Side-chain changes in a minibinder against a red algal glutaredoxin

The target is glutaredoxin from Florideophyceae: MAKPIMDLIVKQDIEQLIHDHTIMIFMKGSKLEPMCGFSNSVIRIFNTFQIPYYTFNVLENTNIRQGIKIYSDWPTIPQVYIKGEFIGGADIIIGLYQSKKLQEVIEGQLHS

The starting design is an 80-residue minibinder: QRLVRFSREDVRDYFEEQLFRARRRNPGIRFTPETEREARAILARRSREELRDVMDDLELIRRVVREMVAEVLERARAAQ

Here is the predicted structure of the unmutated complex.
């Protein structure tokens, strides 16, 4: 299979989003109106920590929706970034939360 | 009580994510075009049989998807 080609402007937009915000979540829908059950599950989990986070609704930008999957080498939405580093998608976040390790991961990233 | 439901696309995407993770954890298992066809068939069958009316049960969806991934891995191992 040919190597995926990412538009440089799309890459710059993604990098700006993930570096301008300490916690950035690419999701389907918005905080007020999530459009996918997994996106909703992730933001509900983050709401429990009383920590600011930002969201980007990939349904509004097909180029970023496709580009973020190439950027992270991760095939699905949602995607969580903390201090510019990809942490995981829905299953990773849900798993960390259920095992009570997510707060430690968040704090580790914030202090790195 | 749950305000946001899980669509067929949500379940398919979650299955894709779990397969992606499983492939990384099992580099010795070959995923051929036949494996991909079997994965799609498994998804279609299990979705019809067990998830047809499930719209808001995250833990059931996660369990069924994990079982589907296990089934794919079992078939891929047997083909080697």
């Amino acid at each position: 299979m040919a190597k995926p080609i990412m538009d440089l402007i799309v890459k710059q937009d993604i990098e700006q989003l993930i570096h301008d915000h300490t916690i950035m979540i690419f999701m389907k829908g918005s905080k007020l109106e999530p459009m996918c059950g997994f996106s909703n599950s992730v933001i509900r989990i983050f709401n429990t920590f009383q920590i600011p986070y930002y969201t980007f609704n990939v349904l509004e930008n097909t180029n970023i929706r496709q580009g973020i999957k190439i950027y992270s080498d991760w095939p699905t939405i949602p995607q969580v970034y903390i201090k510019g580093e990809f942490i995981g998608g829905a299953d990773i976040i849900i798993g960390l939360y259920q095992s009570k390790k997510l707060q430690e991961v968040i704090e580790g990233q914030l202090h790195s | 009580q749950r305000l946001v439901r899980f669509s067929r696309e949500d379940v398919r995407d979650y299955f894709e994510e779990q397969l992606f993770r499983a492939r990384r954890r099992n580099p010795g298992i070959r995923f051929t075009p036949e494996t991909e066809r079997e994965a799609r068939a498994i998804l279609a069958r299990r979705s019809r049989e067990e998830l047809r009316d499930v719209m808001d049960d995250l833990e059931l969806i996660r369990r069924v998807v994990r079982e589907m991934v296990a089934e794919v891995l079992e078939r891929a191992r047997a083909a080697q």

The site comprises the target's segment from Cys36 to Arg44, a loop from Asp73 to Thr76, and a helix bearing Asp91, Ile94 and Gln98. The binder meets it with an N-terminal loop and its first and third helices. All structures, and every gain, loss or neutral effect described here, are computed estimates rather than measurements. Each variant is made from and compared with the working design, the best so far.

The first variant has histidine in place of Val4, a binder loop residue that rests on the target's Cys36 and Asn40. Predicted affinity is essentially unchanged, and valine stays. Histidine keeps the Asn40 contact and trades Cys36 for the target's Pro34, apparently an even exchange.

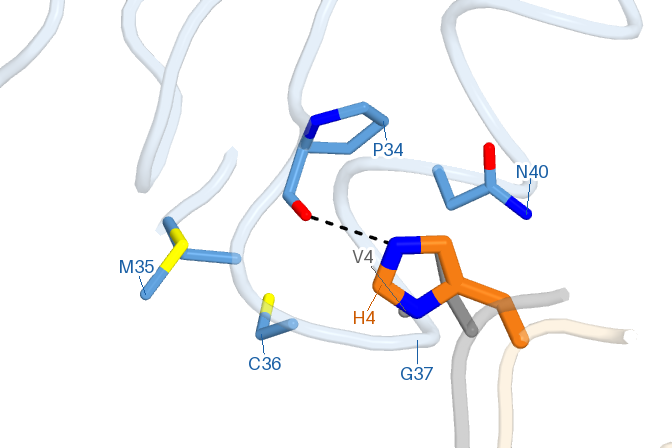
Histidine (orange) in place of Val4 (gray), with target residues including Pro34, Cys36 and Asn40 in blue. Only one of the repeated predictions is pictured each time, with dashes for its possible hydrogen bonds; a bond that most other predictions lack is treated as absent in the text.

Histidine is next tried in place of Arg24, which forms a salt bridge from the first helix to the target's Asp73. The variant scores below the working design. It yields no reliable bound structure, but a shorter, mostly neutral side chain would be a poorer partner for aspartate.

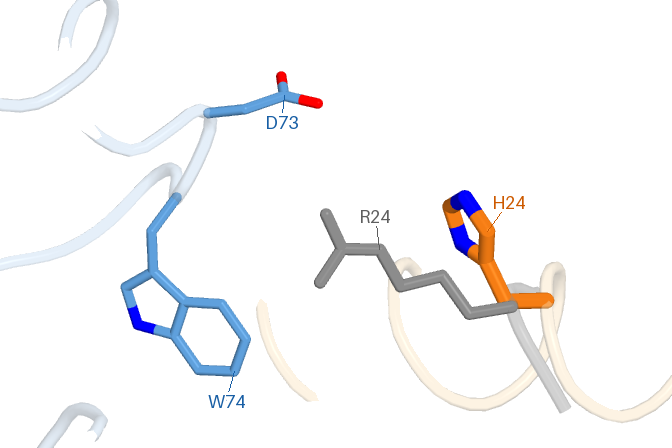
Histidine in place of Arg24, beside target Asp73 and Trp74.

One variant combines leucine in place of Phe6, tyrosine in place of Asp13, methionine in place of Arg21 and aspartate in place of Glu59. On the target, Phe6 covers Gly37 and Phe38, Asp13 pairs with Lys28, Arg21 meets Trp74 and Asp91, and Glu59 hydrogen-bonds to Gln98. Predicted affinity falls sharply. The binder's placement becomes uncertain, and no single change can be blamed.

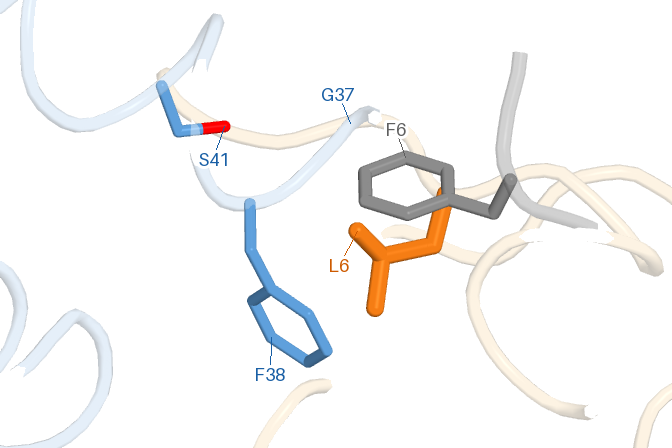
Leucine in place of Phe6, with target Gly37, Phe38 and Ser41.

Asparagine in place of Asp10 alters a first-helix residue that lies against the target's Cys36 and Phe38 and hydrogen-bonds to the Gly37 backbone. The change is computed to be highly unfavorable, and no dependable complex emerges. Since the two side chains are similar in size, the loss probably reflects the carboxylate, which suits backbone NH groups at the start of a target helix.

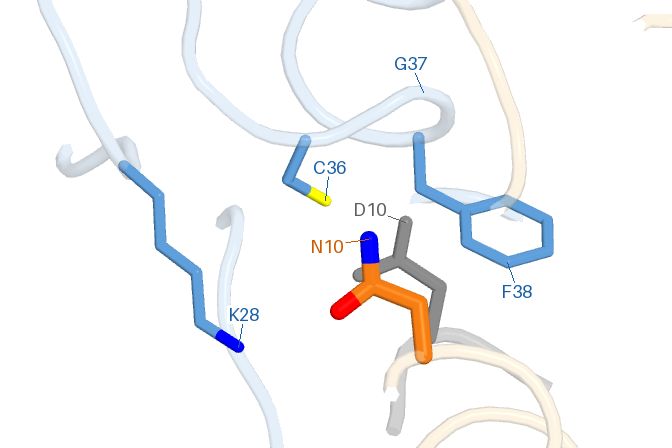
Asparagine in place of Asp10, overlaid on the earlier design's pose, with target Lys28, Cys36, Gly37 and Phe38.

Further along the first helix, valine goes in place of Gln18, which touches and hydrogen-bonds to the target's Asp91. The modelled interaction gets much stronger, and this becomes the working design. Valine still touches Asp91, without the hydrogen bond. The binder's Glu16 now reaches target Thr76, while its Glu17 gains contact with target Gly89 and a hydrogen bond to the Ala90 backbone. The smaller side chain may let the helix settle closer.

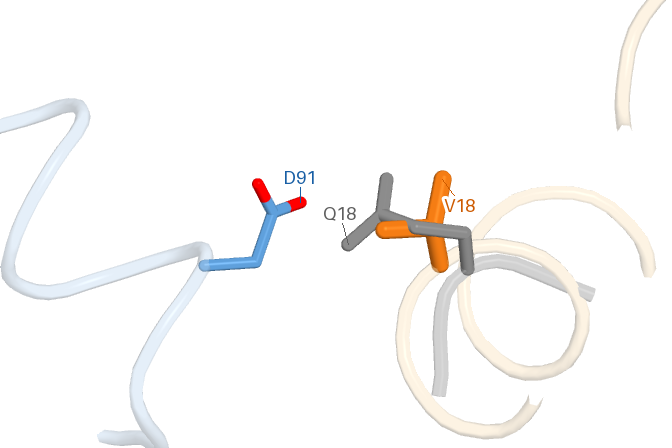
Valine in place of Gln18, next to target Asp91.

Glycine in place of Asp13 removes a first-helix side chain that pairs with the target's Lys28. Predicted affinity rises, and the change is carried forward. Glycine only grazes target Thr76. The binder's Glu9 also loses a salt bridge to Lys28, while its Val4 gains contact with target Arg44. A small shift in seating may be worth more than these ion pairs.

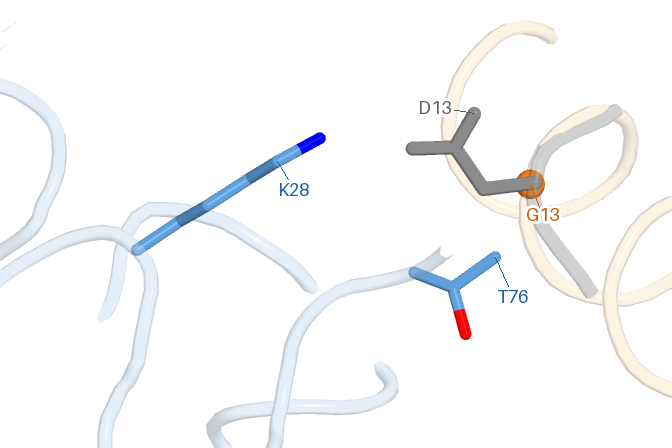
Glycine in place of Asp13, with target Lys28 and Thr76.

The next variant carries glutamate in place of Gln1, tyrosine in place of Phe6, and histidine in place of both Asp10 and Arg62. Gln1 brushes target Arg44, Phe6 and Asp10 sit by target Gly37 and Phe38, and Arg62 pairs with target Asp91 and leans on Ile94. The set is predicted to impair binding severely. Its bound arrangement is unresolved, though losing Asp10 is a plausible contributor, given the asparagine result.

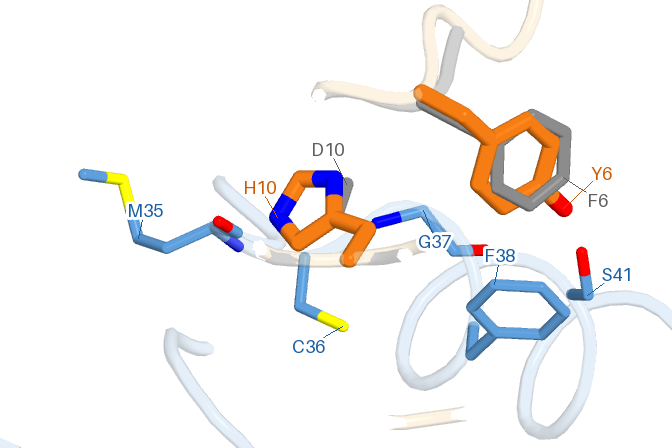
Histidine in place of Asp10 and tyrosine in place of Phe6, overlaid on the earlier design's pose, with target Cys36, Gly37, Phe38 and Ser41.

Another combination puts aspartate in place of Gly13, leucine in place of Glu16, glutamate in place of Arg21 and phenylalanine in place of Leu58. On the target, Gly13 skims Thr76, Glu16 touches Pro75 and Thr76, Arg21 spans Trp74, Asp91 and Ile92, and Leu58 contacts Phe38 and Ile94. The variant scores far below the working design and cannot be placed with confidence. Repulsion between the new Glu21 and target Asp91 could contribute, as could crowding at binder position 58, but neither is tested alone.

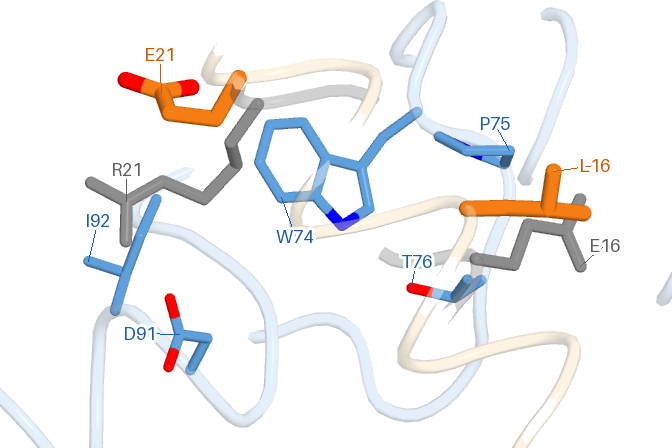
Glutamate in place of Arg21 and leucine in place of Glu16, with target Trp74, Pro75, Thr76, Asp91 and Ile92.

Glutamine in place of Glu17 neutralizes a first-helix residue that nestles among the target's Trp74, Thr76 and Gly89 to Asp91, hydrogen-bonding to Thr76 and the backbone of Ala90 and Asp91. The modelled interaction gets weaker. Glutamine retains the backbone bonds but loses the Thr76 bond and the packing against Gly89 and Ala90. A carboxylate, which accepts hydrogen bonds on both oxygens, seems better matched to this cluster of donors.

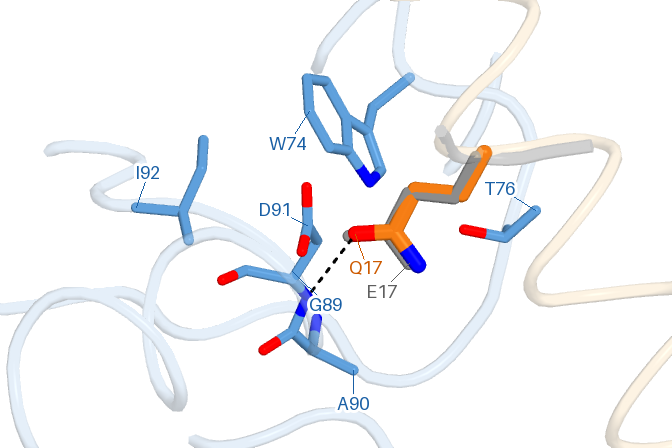
Glutamine in place of Glu17, among target Trp74, Thr76, Gly89, Ala90 and Asp91.

A further variant has glutamate in place of Gly13, glutamine in place of Val18, leucine in place of Arg21 and phenylalanine in place of Leu51. Gly13 lies near target Thr76, Val18 and Arg21 both meet target Asp91, and Leu51, in a loop, has no stable target contact. Predicted affinity falls steeply. Glu13 pairs with target Lys28, Gln18 bonds to Asp91 again, and Leu21 touches only target Trp74. The binder's Glu16 loses its hold on target Pro75 and Thr76. This suggests a return to the earlier seating, although the changes cannot be separated.

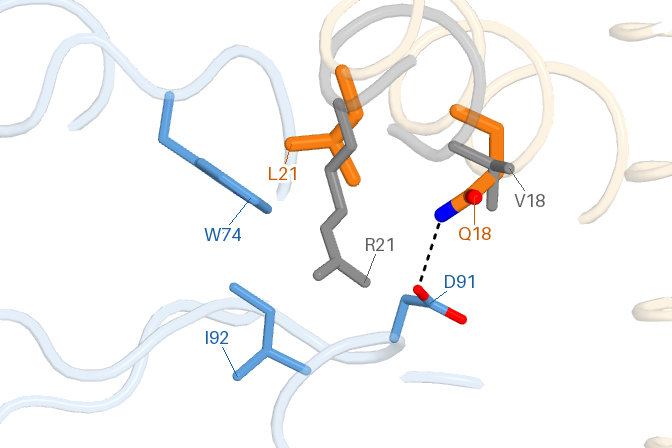
Leucine in place of Arg21 and glutamine in place of Val18, with target Trp74, Asp91 and Ile92.

Tyrosine in place of Phe6 is then tried alone, at the loop position covering the target's Gly37 and Phe38. It scores about level with the working design and is not adopted. The ring keeps both contacts and adds a hydrogen bond to target Ser41, which perhaps only repays the cost of taking the hydroxyl out of water.

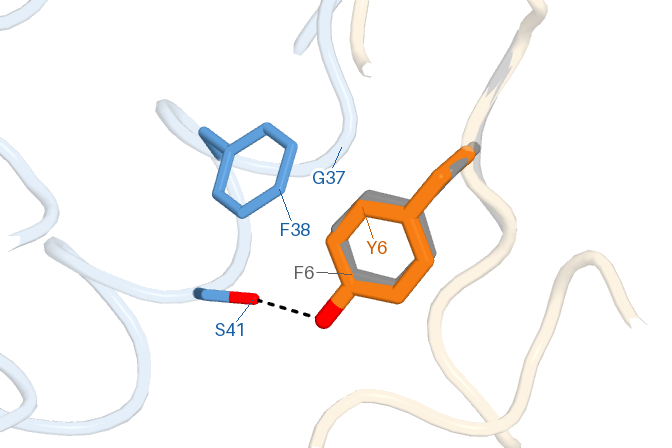
Tyrosine in place of Phe6, with target Gly37, Phe38 and Ser41.

Isoleucine in place of Phe20 replaces a first-helix ring lying against the target's Trp74 and Pro75. This is computed to be strongly unfavorable. Isoleucine reaches only Pro75, and the binder's Asp10 loses its hydrogen bond to target Gly37 while gaining a salt bridge to Lys28. The broad ring probably both covers Trp74 and helps position the helix.

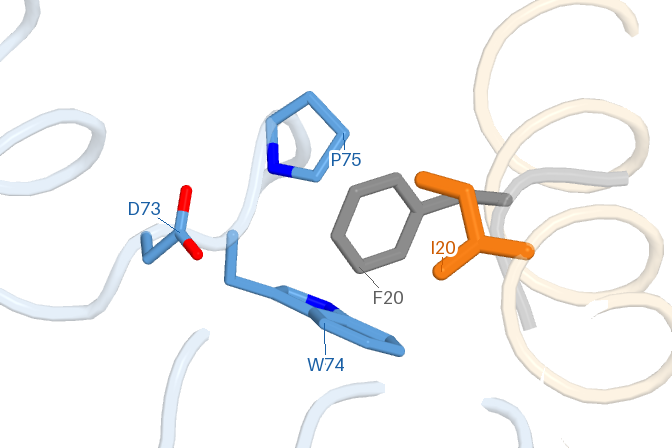
Isoleucine in place of Phe20, with target Asp73, Trp74 and Pro75.

In the third helix, tyrosine goes in place of Glu59, a hydrogen-bond partner of the target's Gln98. Predicted affinity falls. Tyrosine finds no lasting contact with the target, so the missing bond is a likely cause.

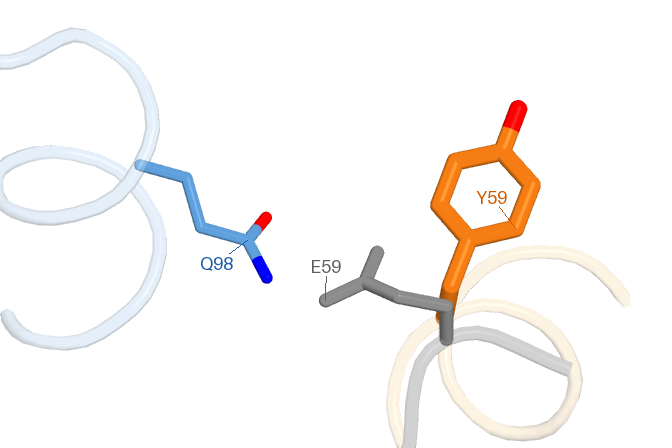
Tyrosine in place of Glu59, with target Gln98.

Tryptophan in place of Phe6 enlarges the ring over the target's Gly37 and Phe38. The modelled interaction gets much weaker. Those contacts persist, but the binder's Val4 loses touch with target Gly37 and Arg44. As tyrosine is tolerated here, the bulkier double ring may be displacing the binder's loop.

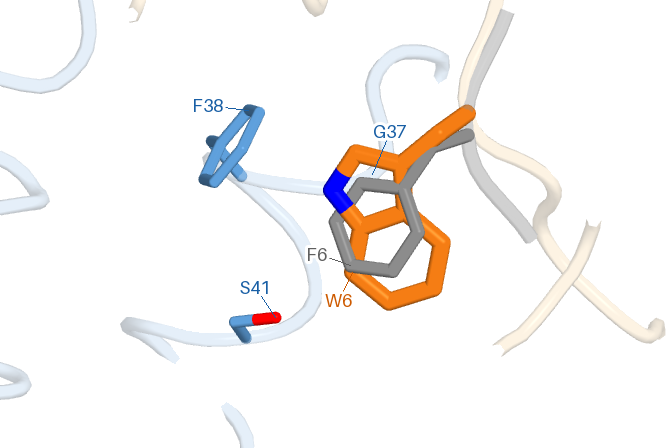
Tryptophan in place of Phe6, with target Gly37, Phe38 and Ser41.

Leucine in place of Arg21, now on its own, replaces a residue that lies along the target's Trp74, Asp91 and Ile92 and forms a salt bridge with Asp91. Predicted affinity holds about steady, and the working design keeps arginine. Leucine preserves the packing without the salt bridge, suggesting that nonpolar bulk is enough here.

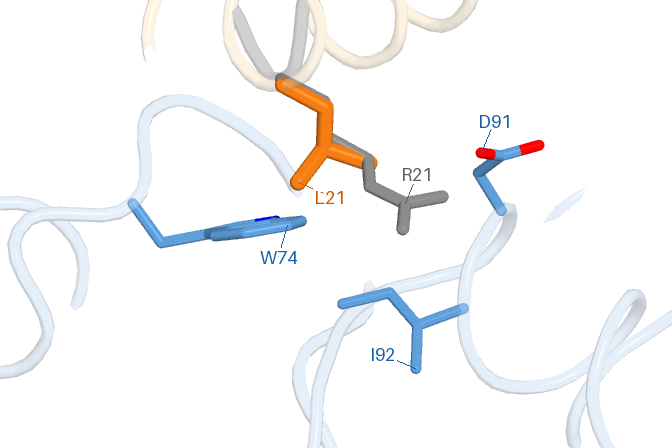
Leucine in place of Arg21, with target Trp74, Asp91 and Ile92.

Another variant has isoleucine in place of both Val4 and Arg21, valine in place of Glu16 and tyrosine in place of Arg66. On the target, Val4 touches Gly37, Asn40 and Arg44, Glu16 meets Pro75 and Thr76, and Arg21 spans Trp74, Asp91 and Ile92. Arg66, in the binder's third helix, makes no persistent contact. The combination is predicted to improve binding and is kept. Ile4 adds target Ser41, Val16 and Ile21 retain their predecessors' packing, and Tyr66 touches and hydrogen-bonds to target Asp91. Fuller packing and the new bond may both help, but no change can be credited individually.

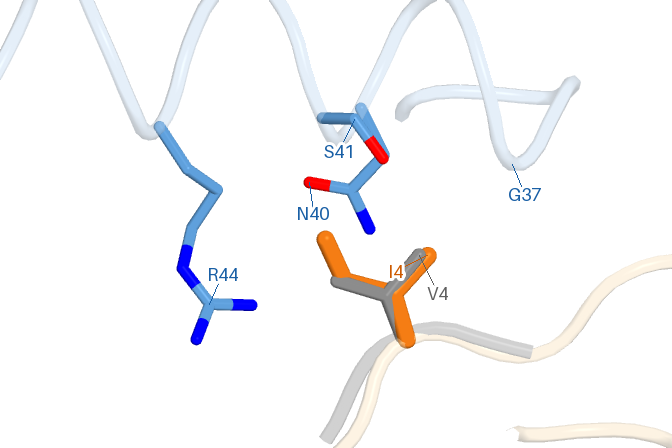
Isoleucine in place of Val4, with target Gly37, Asn40, Ser41 and Arg44.

This variant is the best overall, scoring far above the starting design with a confidently modelled interface. It carries Ile4, Gly13, Val16, Val18, Ile21 and Tyr66 in the sequence: QRLIRFSREDVRGYFVEVLFIARRRNPGIRFTPETEREARAILARRSREELRDVMDDLELIRRVVYEMVAEVLERARAAQ

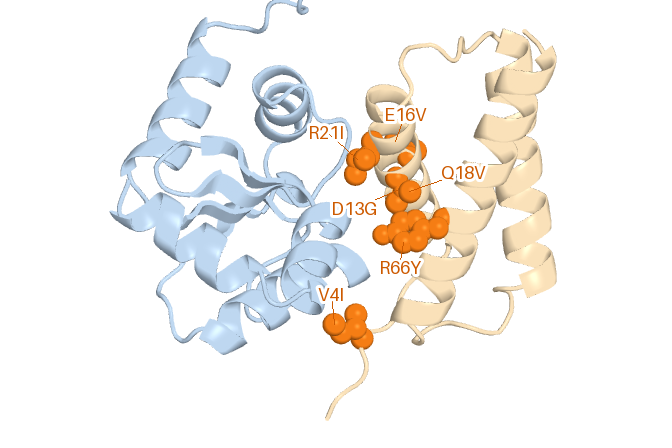
The final complex, with the target in pale blue, the binder in pale orange and side chains that differ from the start as orange spheres.

The predictions favor a binder with carboxylates at positions 10 and 17, facing the target's backbone at Gly37 and at Ala90 and Asp91. They also favor phenylalanine at 20 against target Trp74 and Pro75, and phenylalanine or tyrosine at 6 over target Phe38. Arginine at 24 and glutamate at 59 suit the target's Asp73 and Gln98, respectively. The binder's Tyr14, Leu58 and Arg62 complete the interface but are not tested singly.

Small residues are preferred at 13 and 18, where glycine and valine outscore side chains that make polar contacts, and branched nonpolar residues are accommodated at 4, 16 and 21. The predictions argue against amides at 10 or 17, tryptophan at 6, isoleucine at 20, histidine at 24 and tyrosine at 59.